Mutations in a minibinder against a bacterial DUF3368 domain-containing protein

The target was a bacterial DUF3368 domain-containing protein.

Target sequence: MIVSDNTSLIILFDLKRTDLLSNLFMKIYIPSTVYKEISVKKEIALPSFMAVVEVEESNDLTLLRKLLDDGESEAIVLAKEMKLGLIIDEKKGRKIAVNYGVEIIGLLGLIYLNIKKGHMTEDSAKLFLDEALAHGYRINKKLILQMFKSL

Starting binder sequence: SRFRDDLVAITLGFDEMDGDDVLDLYERELAKTDGTTADQVEVAARVIEAVPDFVSPADLAQFRRLVARYQ

Predicted complex (target, then binder):
């Protein structure tokens, strides 16, 4: 089970590869604000392994909103409260999550694990990443090379 | 092994230069061993102590947490 922020979800829904999440996790928890963020352009029907969770107001949430947007703030608080990891890609949010005691993983880590577990070939990972870059998603090309080198 | 795969997965989220350097050092030190899961964890623990100067505190904390889970 894991909590997710918006960035990886947007990419995975756009490219129809949410299977890369269900291959690794039995359940994905999504803060209600994150669901709103990924649904801005078009309502998204969530697969059965994803659940929307309302994050209650707290002192932690109030403090995090001073540093991060609402979605990231809710995702970090939810992951901390549930004692779960967090899928998050934005550099500032990642640092704050780790300082908050939350274990994190990003899109390239998810892809790496899918390859290592045999759910995804190297060729299909290259095609996925090429498509994501062509859609304008920013993924660090040096880290892509490092991921393949580490296989 | 599961430990190495998890280590690589979290390190791919480090700042670009830090991640590459950490993984290169780890693999070089691991190659000097039999490569057992115990070796993988022990080498990672030594690499933590060798790299704190260029790895951010947040990135290093993730590395430490993983090692501690297997110790």
């Amino acid at each position: 089970m894991i909590v997710s922020d918006n960035t990886s979800l947007i990419i995975l829904f756009d490219l129809k590869r949410t299977d890369l999440l269900s291959n690794l996790f039995m359940k994905i928890y999504i803060p209600s604000t994150v669901y709103k963020e990924i649904s801005v352009k078009k309502e998204i029907a969530l697969p059965s392994f994803m659940a929307v969770v309302e994050v209650e107001e707290s002192n932690d949430l109030t403090l995090l909103r001073k540093l991060l947007d609402d979605g990231e703030s809710e995702a970090i608080v939810l992951a901390k409260e549930m004692k779960l990891g967090l899928i998050i890609d934005e550099k500032k949010g990642r640092k704050i999550a780790v300082n908050y005691g939350v274990e994190i993983i990003g899109l390239l880590g998810l892809i790496y694990l899918n390859i290592k577990k045999g759910h995804m070939t190297e060729d299909s990972a290259k095609l996925f990443l090429d498509e994501a870059l062509a859609h304008g998603y920013r993924i660090n090309k040096k880290l892509i090379l490092q991921m393949f080198k580490s296989l | 092994s599961r430990f190495r795969d998890d280590l690589v997965a979290i390190t791919l989220g480090f700042d670009e230069m830090d991640g590459d350097d950490v993984l290169d050092l780890y693999e070089r030190e691991l190659a000097k061993t039999d490569g057992t899961t115990a070796d993988q964890v022990e080498v990672a623990a030594r690499v933590i102590e060798a790299v704190p100067d260029f790895v951010s505190p947040a990135d290093l904390a993730q590395f430490r947490r993983l090692v501690a889970r297997y110790q």

No measurements entered this work; all structures and all effects on binding were computed predictions.

1. The first trial changed binder aspartate 6 to tryptophan and aspartate 21 to proline. The predicted verdict was a better binder than the starting design, which served as the initial reference. In helix 1, Asp6 had only grazed target Leu113, whereas Trp6 lay against target Ile105 and Leu113, a hydrophobic surface that plausibly suited an indole better than a carboxylate. Position 21, in helix 2, made no lasting target contact in either form. The mutations were not tested separately, and both were carried into the new reference.

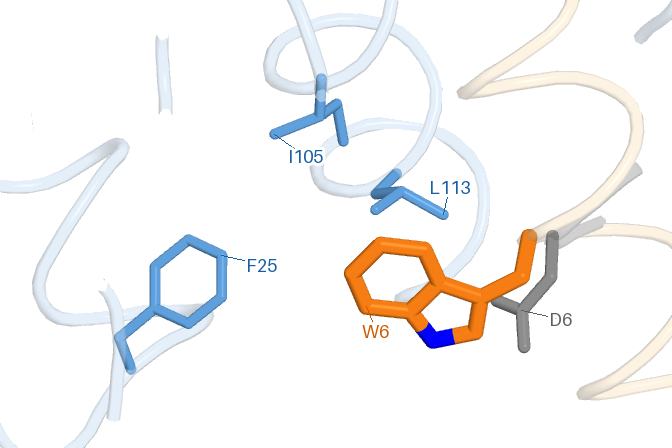
Aspartate 6 to tryptophan, with the old side chain in gray, the new one in orange and target Phe25, Ile105 and Leu113 in blue. Throughout, dashed lines are the polar contacts of just the one model drawn; the text counts only contacts that most of the models share.

2. With arginine 4 changed to tryptophan and glycine 13 to leucine, both in helix 1, the binder was predicted to bind far less strongly than the reference. Arg4 had hydrogen-bonded to target Tyr112 and the Ser150 backbone, and the Gly13 backbone to target Arg94. The variant could not be placed reliably, so lost polar bonds and excess bulk remained only possible causes.

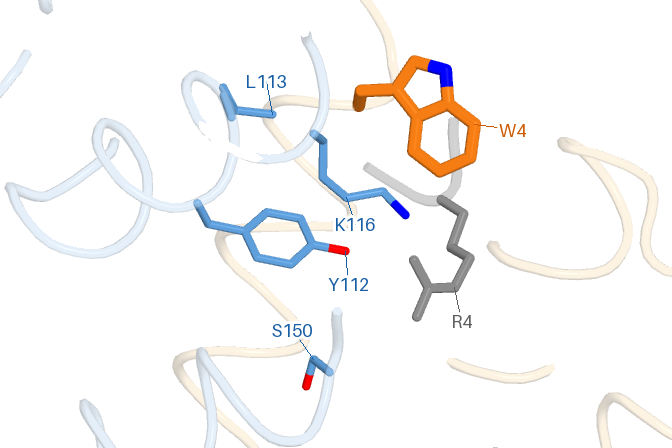
Arginine 4 to tryptophan, superimposed on the earlier pose, with target Tyr112, Leu113, Lys116 and Ser150.

3. Modelled here were arginine 4 to threonine and glutamate 16 to arginine, which appeared to impair binding severely. No dependable pose emerged. Threonine was probably too short to reproduce the hydrogen bonds of binder Arg4. In helix 2, Glu16 had hydrogen-bonded to target Asn140, and an arginine there could have been repelled by nearby target Lys142.

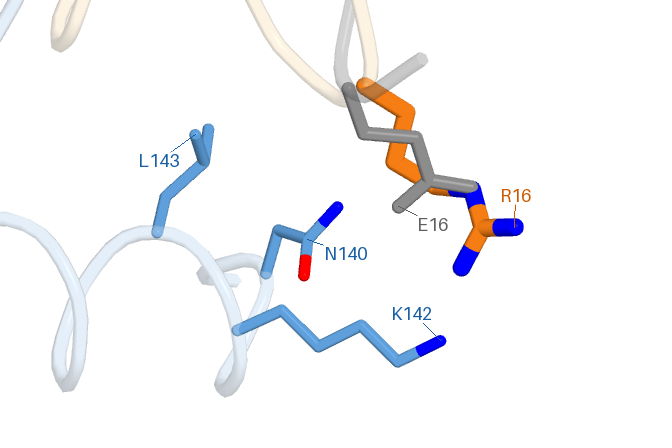
Glutamate 16 to arginine, with target Asn140, Lys142 and Leu143.

4. For arginine 2 to aspartate with leucine 23 to glutamine, the computed verdict was a greatly impaired binder. Arg2, in helix 1, had no persistent target contact, while Leu23, in helix 2, had rested against target Gln146. The variant's position on the target was uncertain, and these sparse contacts did not explain so large an effect.

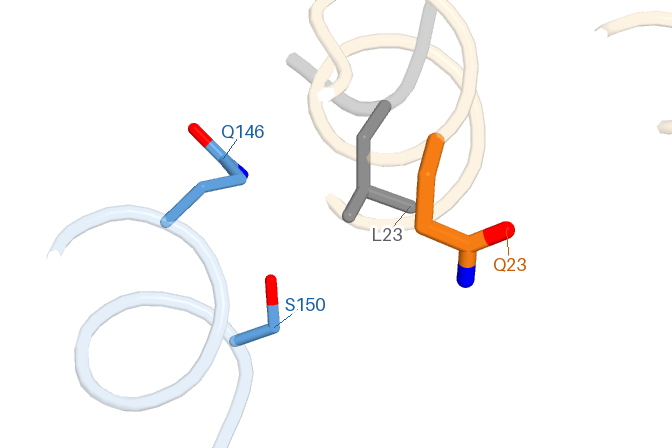
Leucine 23 to glutamine, superimposed on the earlier pose, with target Gln146 and Ser150.

5. The variant combining phenylalanine 54 to arginine and valine 55 to threonine seemed, in the prediction, to bind far more strongly than the reference. Neither loop position engaged the target before or after. Elsewhere, binder Asp24 gained a hydrogen bond to target Gln146, and binder Ala58 regained a contact with target Lys95 that had disappeared in trial 1. A more polar loop may have helped indirectly by settling the helices. This variant became the reference.

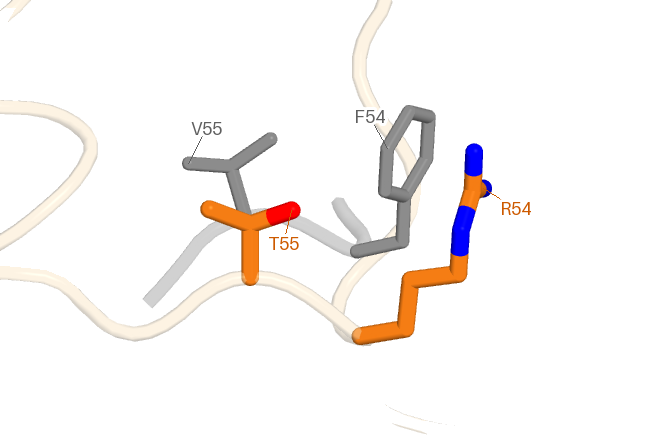
Phenylalanine 54 to arginine and valine 55 to threonine, with no target residue near enough to be shown.

6. Aspartate 15 to phenylalanine and proline 57 to leucine were modelled together and appeared to weaken binding greatly. Loop residue Asp15 had formed a salt bridge with target Lys91; Phe15 instead met the hydrophobic target residue Leu143. The binder shifted, bringing its Trp6 to target Phe25 and Glu103 but breaking the hydrogen bonds of its Arg4. Position 57, in helix 4, stayed out of contact.

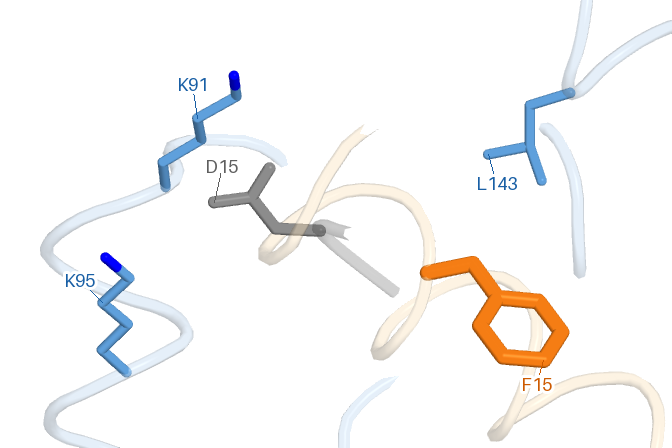
Aspartate 15 to phenylalanine, with target Lys91, Lys95 and Leu143.

7. This trial changed aspartate 5 to phenylalanine and tryptophan 6 to methionine, and the predicted verdict was a much poorer binder. No binding arrangement could be assigned with confidence. Phenylalanine could not replace the salt bridge from Asp5 to target Lys116, and methionine offered less surface than Trp6 for covering target Ile105 and Leu113. Either loss might have loosened helix 1.

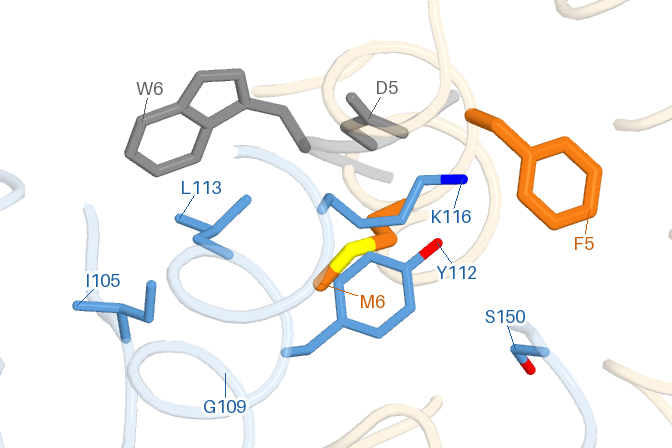
Aspartate 5 to phenylalanine and tryptophan 6 to methionine, superimposed on the earlier pose, with target Ile105, Tyr112, Leu113 and Lys116.

8. With aspartate 59 changed to tyrosine and tyrosine 70 to histidine, the binder was expected to bind less strongly than the reference. Neither helix 4 position touched the target consistently in either form. Binder Phe14 gained contact with target Ile104, while binder Asp24 lost its hydrogen bond to target Gln146 and binder Asp15 its packing against target Lys91. These indirect changes offered no clear explanation.

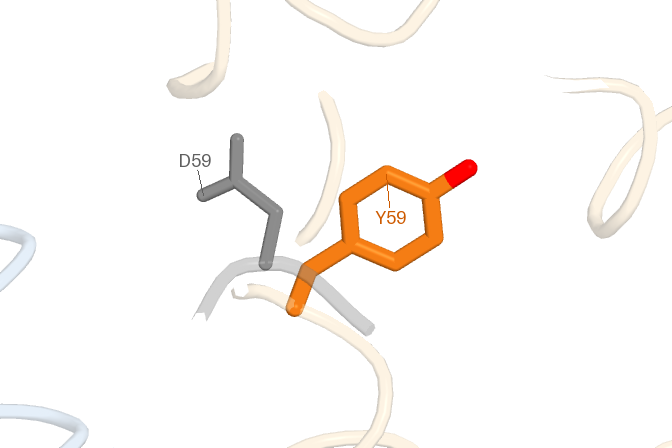
Aspartate 59 to tyrosine, with no target residue near enough to be shown.

9. The modelled mutations were leucine 12 to tyrosine and serine 56 to tryptophan, and they appeared to impair binding sharply. Leu12, in helix 1, had nestled among target Leu108, Tyr112, Gln146 and Met147, whereas loop residue Ser56 had no stable target partner. The variant lacked a trustworthy pose. The largely nonpolar pocket may not have accommodated a longer, hydroxyl-bearing ring, although Trp56 could also have contributed.

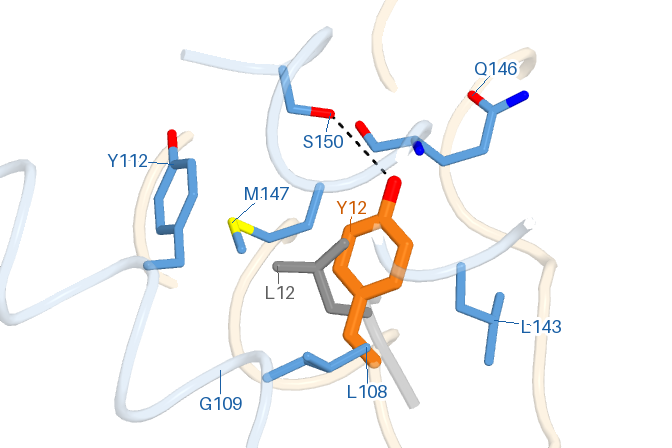
Leucine 12 to tyrosine, with target Leu108, Tyr112, Gln146 and Met147.

10. For glycine 13 to glutamate with arginine 69 to histidine, the computed verdict was a severely impaired binder. The complex was poorly defined. Glutamate may have crowded the site where the Gly13 backbone bonded to target Arg94, despite its complementary charge. In helix 4, a shorter and mostly neutral histidine was unlikely to preserve the salt bridge from Arg69 to target Glu103.

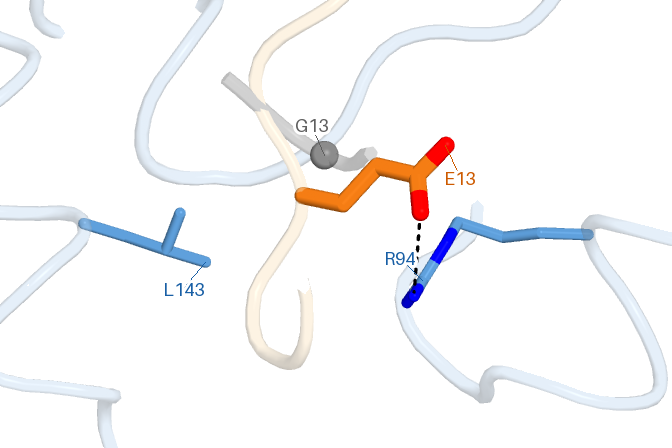
Glycine 13 to glutamate, with target Arg94 and Leu143.

11. The variant combining aspartate 5 to glutamate and aspartate 15 to glutamate seemed, as modelled, to bind less strongly than the reference. Glu5 still touched target Lys116, but its salt bridge moved to target Lys117, while Glu15 stayed paired with target Lys91. Binder Val8 lost contact with target Ser150, and binder Asp24 its hydrogen bond to target Gln146. As charge was conserved, side-chain length apparently mattered at one or both positions.

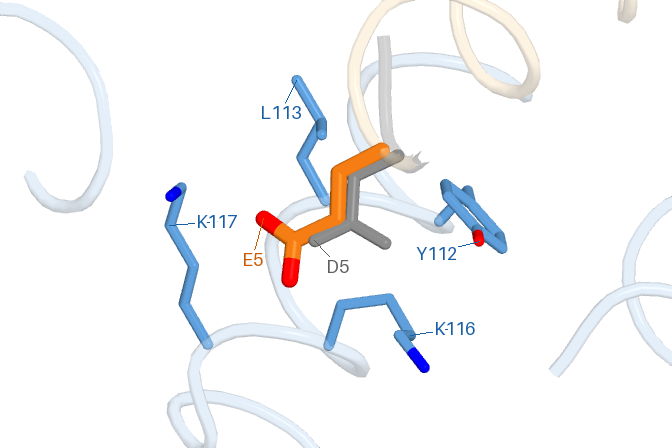
Aspartate 5 to glutamate, with target Tyr112, Leu113, Lys116 and Lys117.

12. Modelled in this case were aspartate 15 to phenylalanine and phenylalanine 63 to leucine, which appeared to impair binding. Position 63, in helix 4, had no lasting target contact. As in trial 6, Phe15 exchanged target Lys91 for Leu143, the pose moved and binder Arg4 lost its hydrogen bonds. The recurrence implicated Phe15 in the shift, although the penalty was smaller this time.

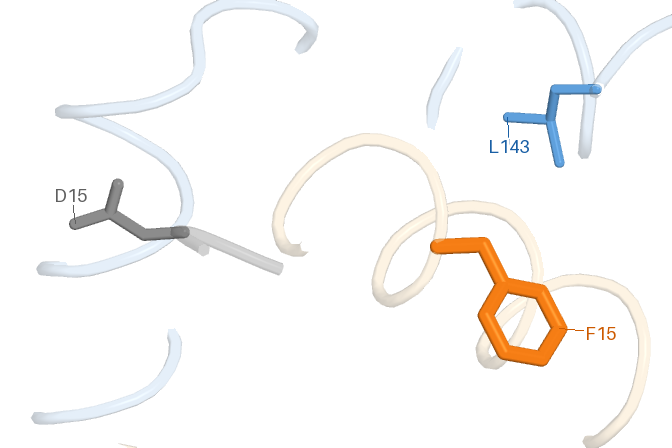
Aspartate 15 to phenylalanine, with the earlier binder superimposed on the new pose beside target Leu143.

13. This trial changed valine 8 to isoleucine and glutamine 62 to phenylalanine; the predicted verdict was a far weaker binder. Ile8 retained the contacts of valine with target Tyr112 and Ser150. In helix 4, Gln62 had lain against target Val98 and Ile104, whereas Phe62 met Val98 and Glu103, and binder Ala58 parted from target Lys95. The ring may have fitted this target loop poorly, but its effect was not isolated.

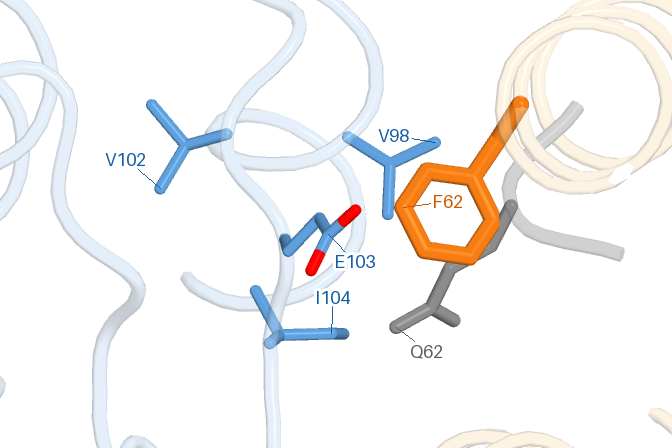
Glutamine 62 to phenylalanine, with target Val98, Val102, Glu103 and Ile104.

14. With aspartate 24 changed to asparagine and arginine 65 to valine, the binder was predicted to bind much less strongly than the reference. In helix 2, Asn24 kept the hydrogen bond to target Gln146 but not the salt bridge to target Lys149. In helix 4, Arg65 had bonded to the backbone of target Val98, which Val65 did not reach. The bridge from binder Asp15 to target Lys91 also vanished, so lost polar interactions were a likely cause.

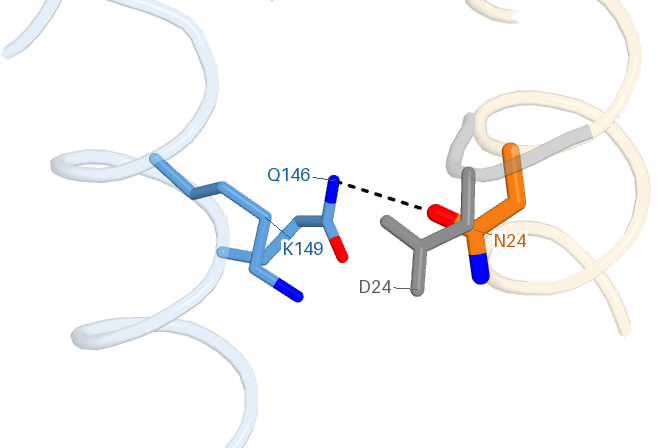
Aspartate 24 to asparagine, with target Gln146 and Lys149.

15. Valine 8 to phenylalanine and aspartate 24 to leucine, modelled together, appeared to impair binding greatly. The binder found no well-supported placement. Phenylalanine may have been too large for the space that Val8 filled against target Tyr112 and Ser150, and leucine could supply neither the hydrogen bond to target Gln146 nor the salt bridge to target Lys149.

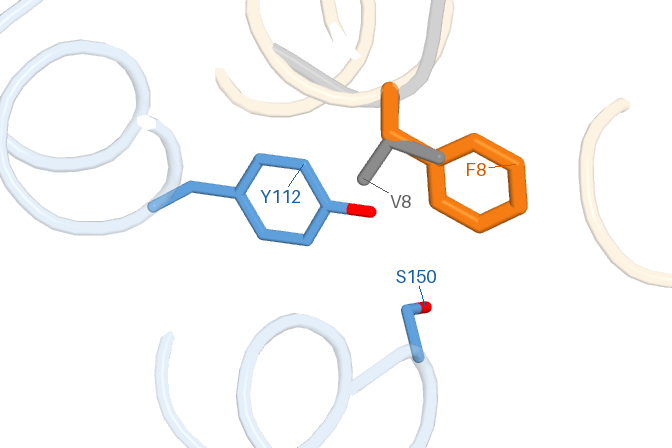
Valine 8 to phenylalanine, with target Tyr112 and Ser150.

16. For alanine 58 to leucine with alanine 61 to isoleucine, both in helix 4, the computed verdict was a much poorer binder. Ile61 leaned on target Val98, which Ala61 had only brushed, but Leu58 lost that partner and retained only target Lys95. Binder Asp15 also separated from target Lys91. The added bulk may have disturbed the fit beyond helix 4.

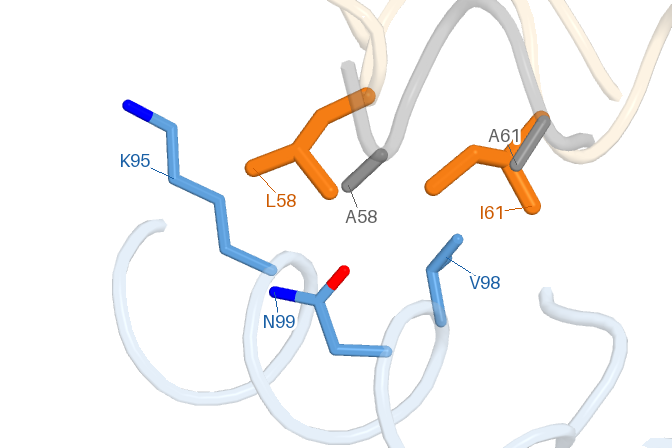
Alanine 58 to leucine and alanine 61 to isoleucine, with target Lys95, Val98 and Asn99.

17. The variant combining glycine 13 to alanine and aspartate 59 to tyrosine seemed, in the prediction, to bind more strongly than the reference. Ala13 kept the backbone hydrogen bond to target Arg94 and added packing against it, while Tyr59 made no sustained target contact. Binder Phe14 reached target Ile104 and binder Glu16 engaged target Asn140 and Lys142, although binder Leu23 and Asp24 released target Gln146. The small, helix-favoring alanine was a plausible contributor, since Tyr59 had accompanied a decline in trial 8, but neither was tested alone. Both entered the new reference.

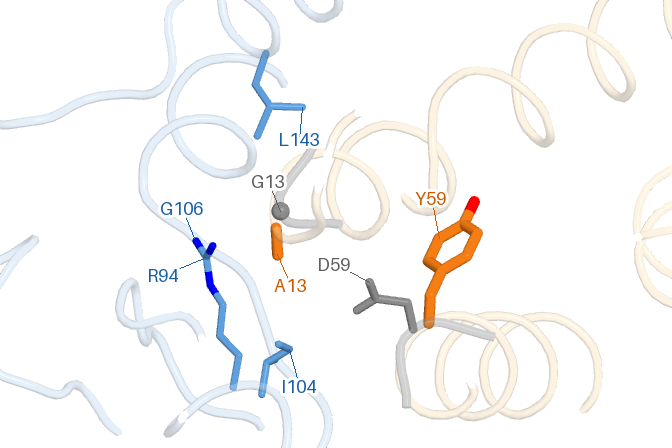
Glycine 13 to alanine and aspartate 59 to tyrosine, with target Arg94, Ile104, Gly106 and Leu143.

18. Modelled here were aspartate 5 to isoleucine and alanine 9 to arginine, which appeared to weaken binding severely. No reliable complex was obtained. Isoleucine removed the charge that had paired with target Lys116, and arginine probably could not fit where Ala9, in helix 1, had sat against target Gly109 and Leu113.

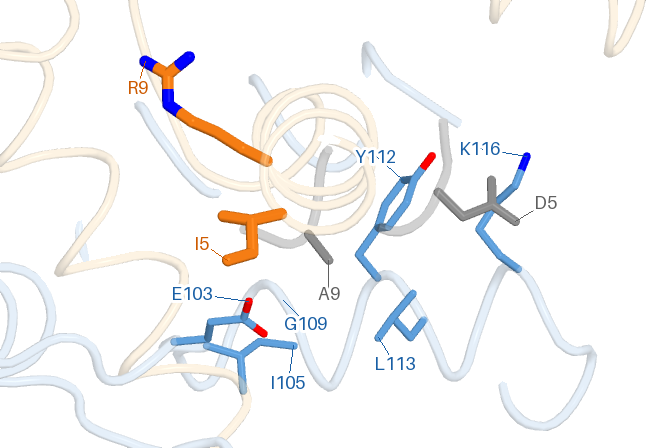
Aspartate 5 to isoleucine and alanine 9 to arginine, superimposed on the earlier pose, with target Ile105, Gly109, Leu113 and Lys116.

19. This trial changed leucine 25 to tyrosine and glutamate 27 to glutamine, both in helix 2, and the predicted verdict was a greatly impaired binder. Neither original residue had engaged the target, nor did Tyr25, and Gln27 merely skimmed target Gln146. Binder Val8, Asp20 and Ala58 lost contact with target Ser150, Gln146 and Lys95, respectively. Contacts at the mutated positions did not account for the result.

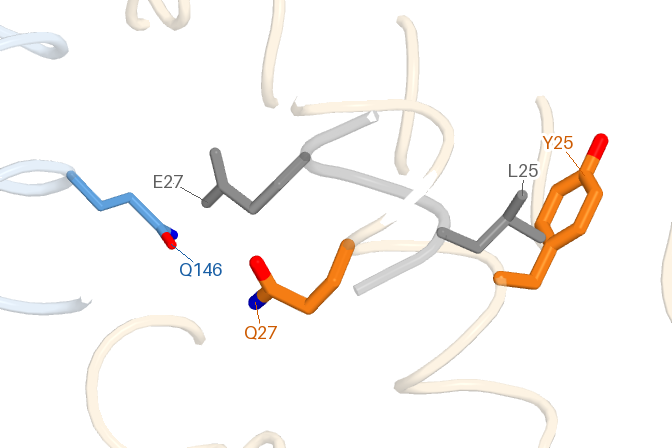
Leucine 25 to tyrosine and glutamate 27 to glutamine, with the earlier binder superimposed on the new pose beside target Gln146.

The best design was that of trial 17, which was predicted to bind far better than the starting design and had a confidently modelled interface. It carried Trp6, Ala13, Pro21, Arg54, Thr55 and Tyr59, accumulated in trials 1, 5 and 17.

Final binder sequence: SRFRDWLVAITLAFDEMDGDPVLDLYERELAKTDGTTADQVEVAARVIEAVPDRTSPAYLAQFRRLVARYQ

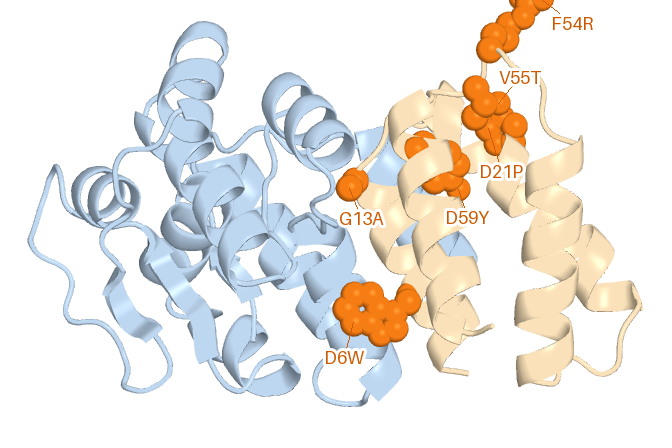
The final complex, with the target in pale blue, the binder in pale orange and side chains that differ from the start as orange spheres.

Because mutations came in pairs, preferences at single positions were inferred. The predictions favored a closely fitted nonpolar face on binder helix 1: tryptophan at 6 over target Ile105 and Leu113, compact valine and alanine at 8 and 9, leucine at 12 among target Leu108, Tyr112 and Met147, and alanine at 13 against target Arg94.

Around this face, they favored aspartates at binder positions 5, 15 and 24, opposite target Lys116, Lys91 and Lys149, and glutamate at 16 near target Asn140. Long, hydrogen-bonding arginines at 4, 65 and 69 served target Tyr112, the Val98 backbone and Glu103, respectively. Binder Phe14 and Gln62 against target Ile104, small residues at 58 and 61, and a polar loop at 54 and 55 completed the preferred pattern. The predictions disfavored variants that placed bulky side chains at 8, 9, 13, 58 or 61, introduced aromatic rings at 12, 15 or 62, removed the interfacial charges or lengthened the aspartates at 5 and 15.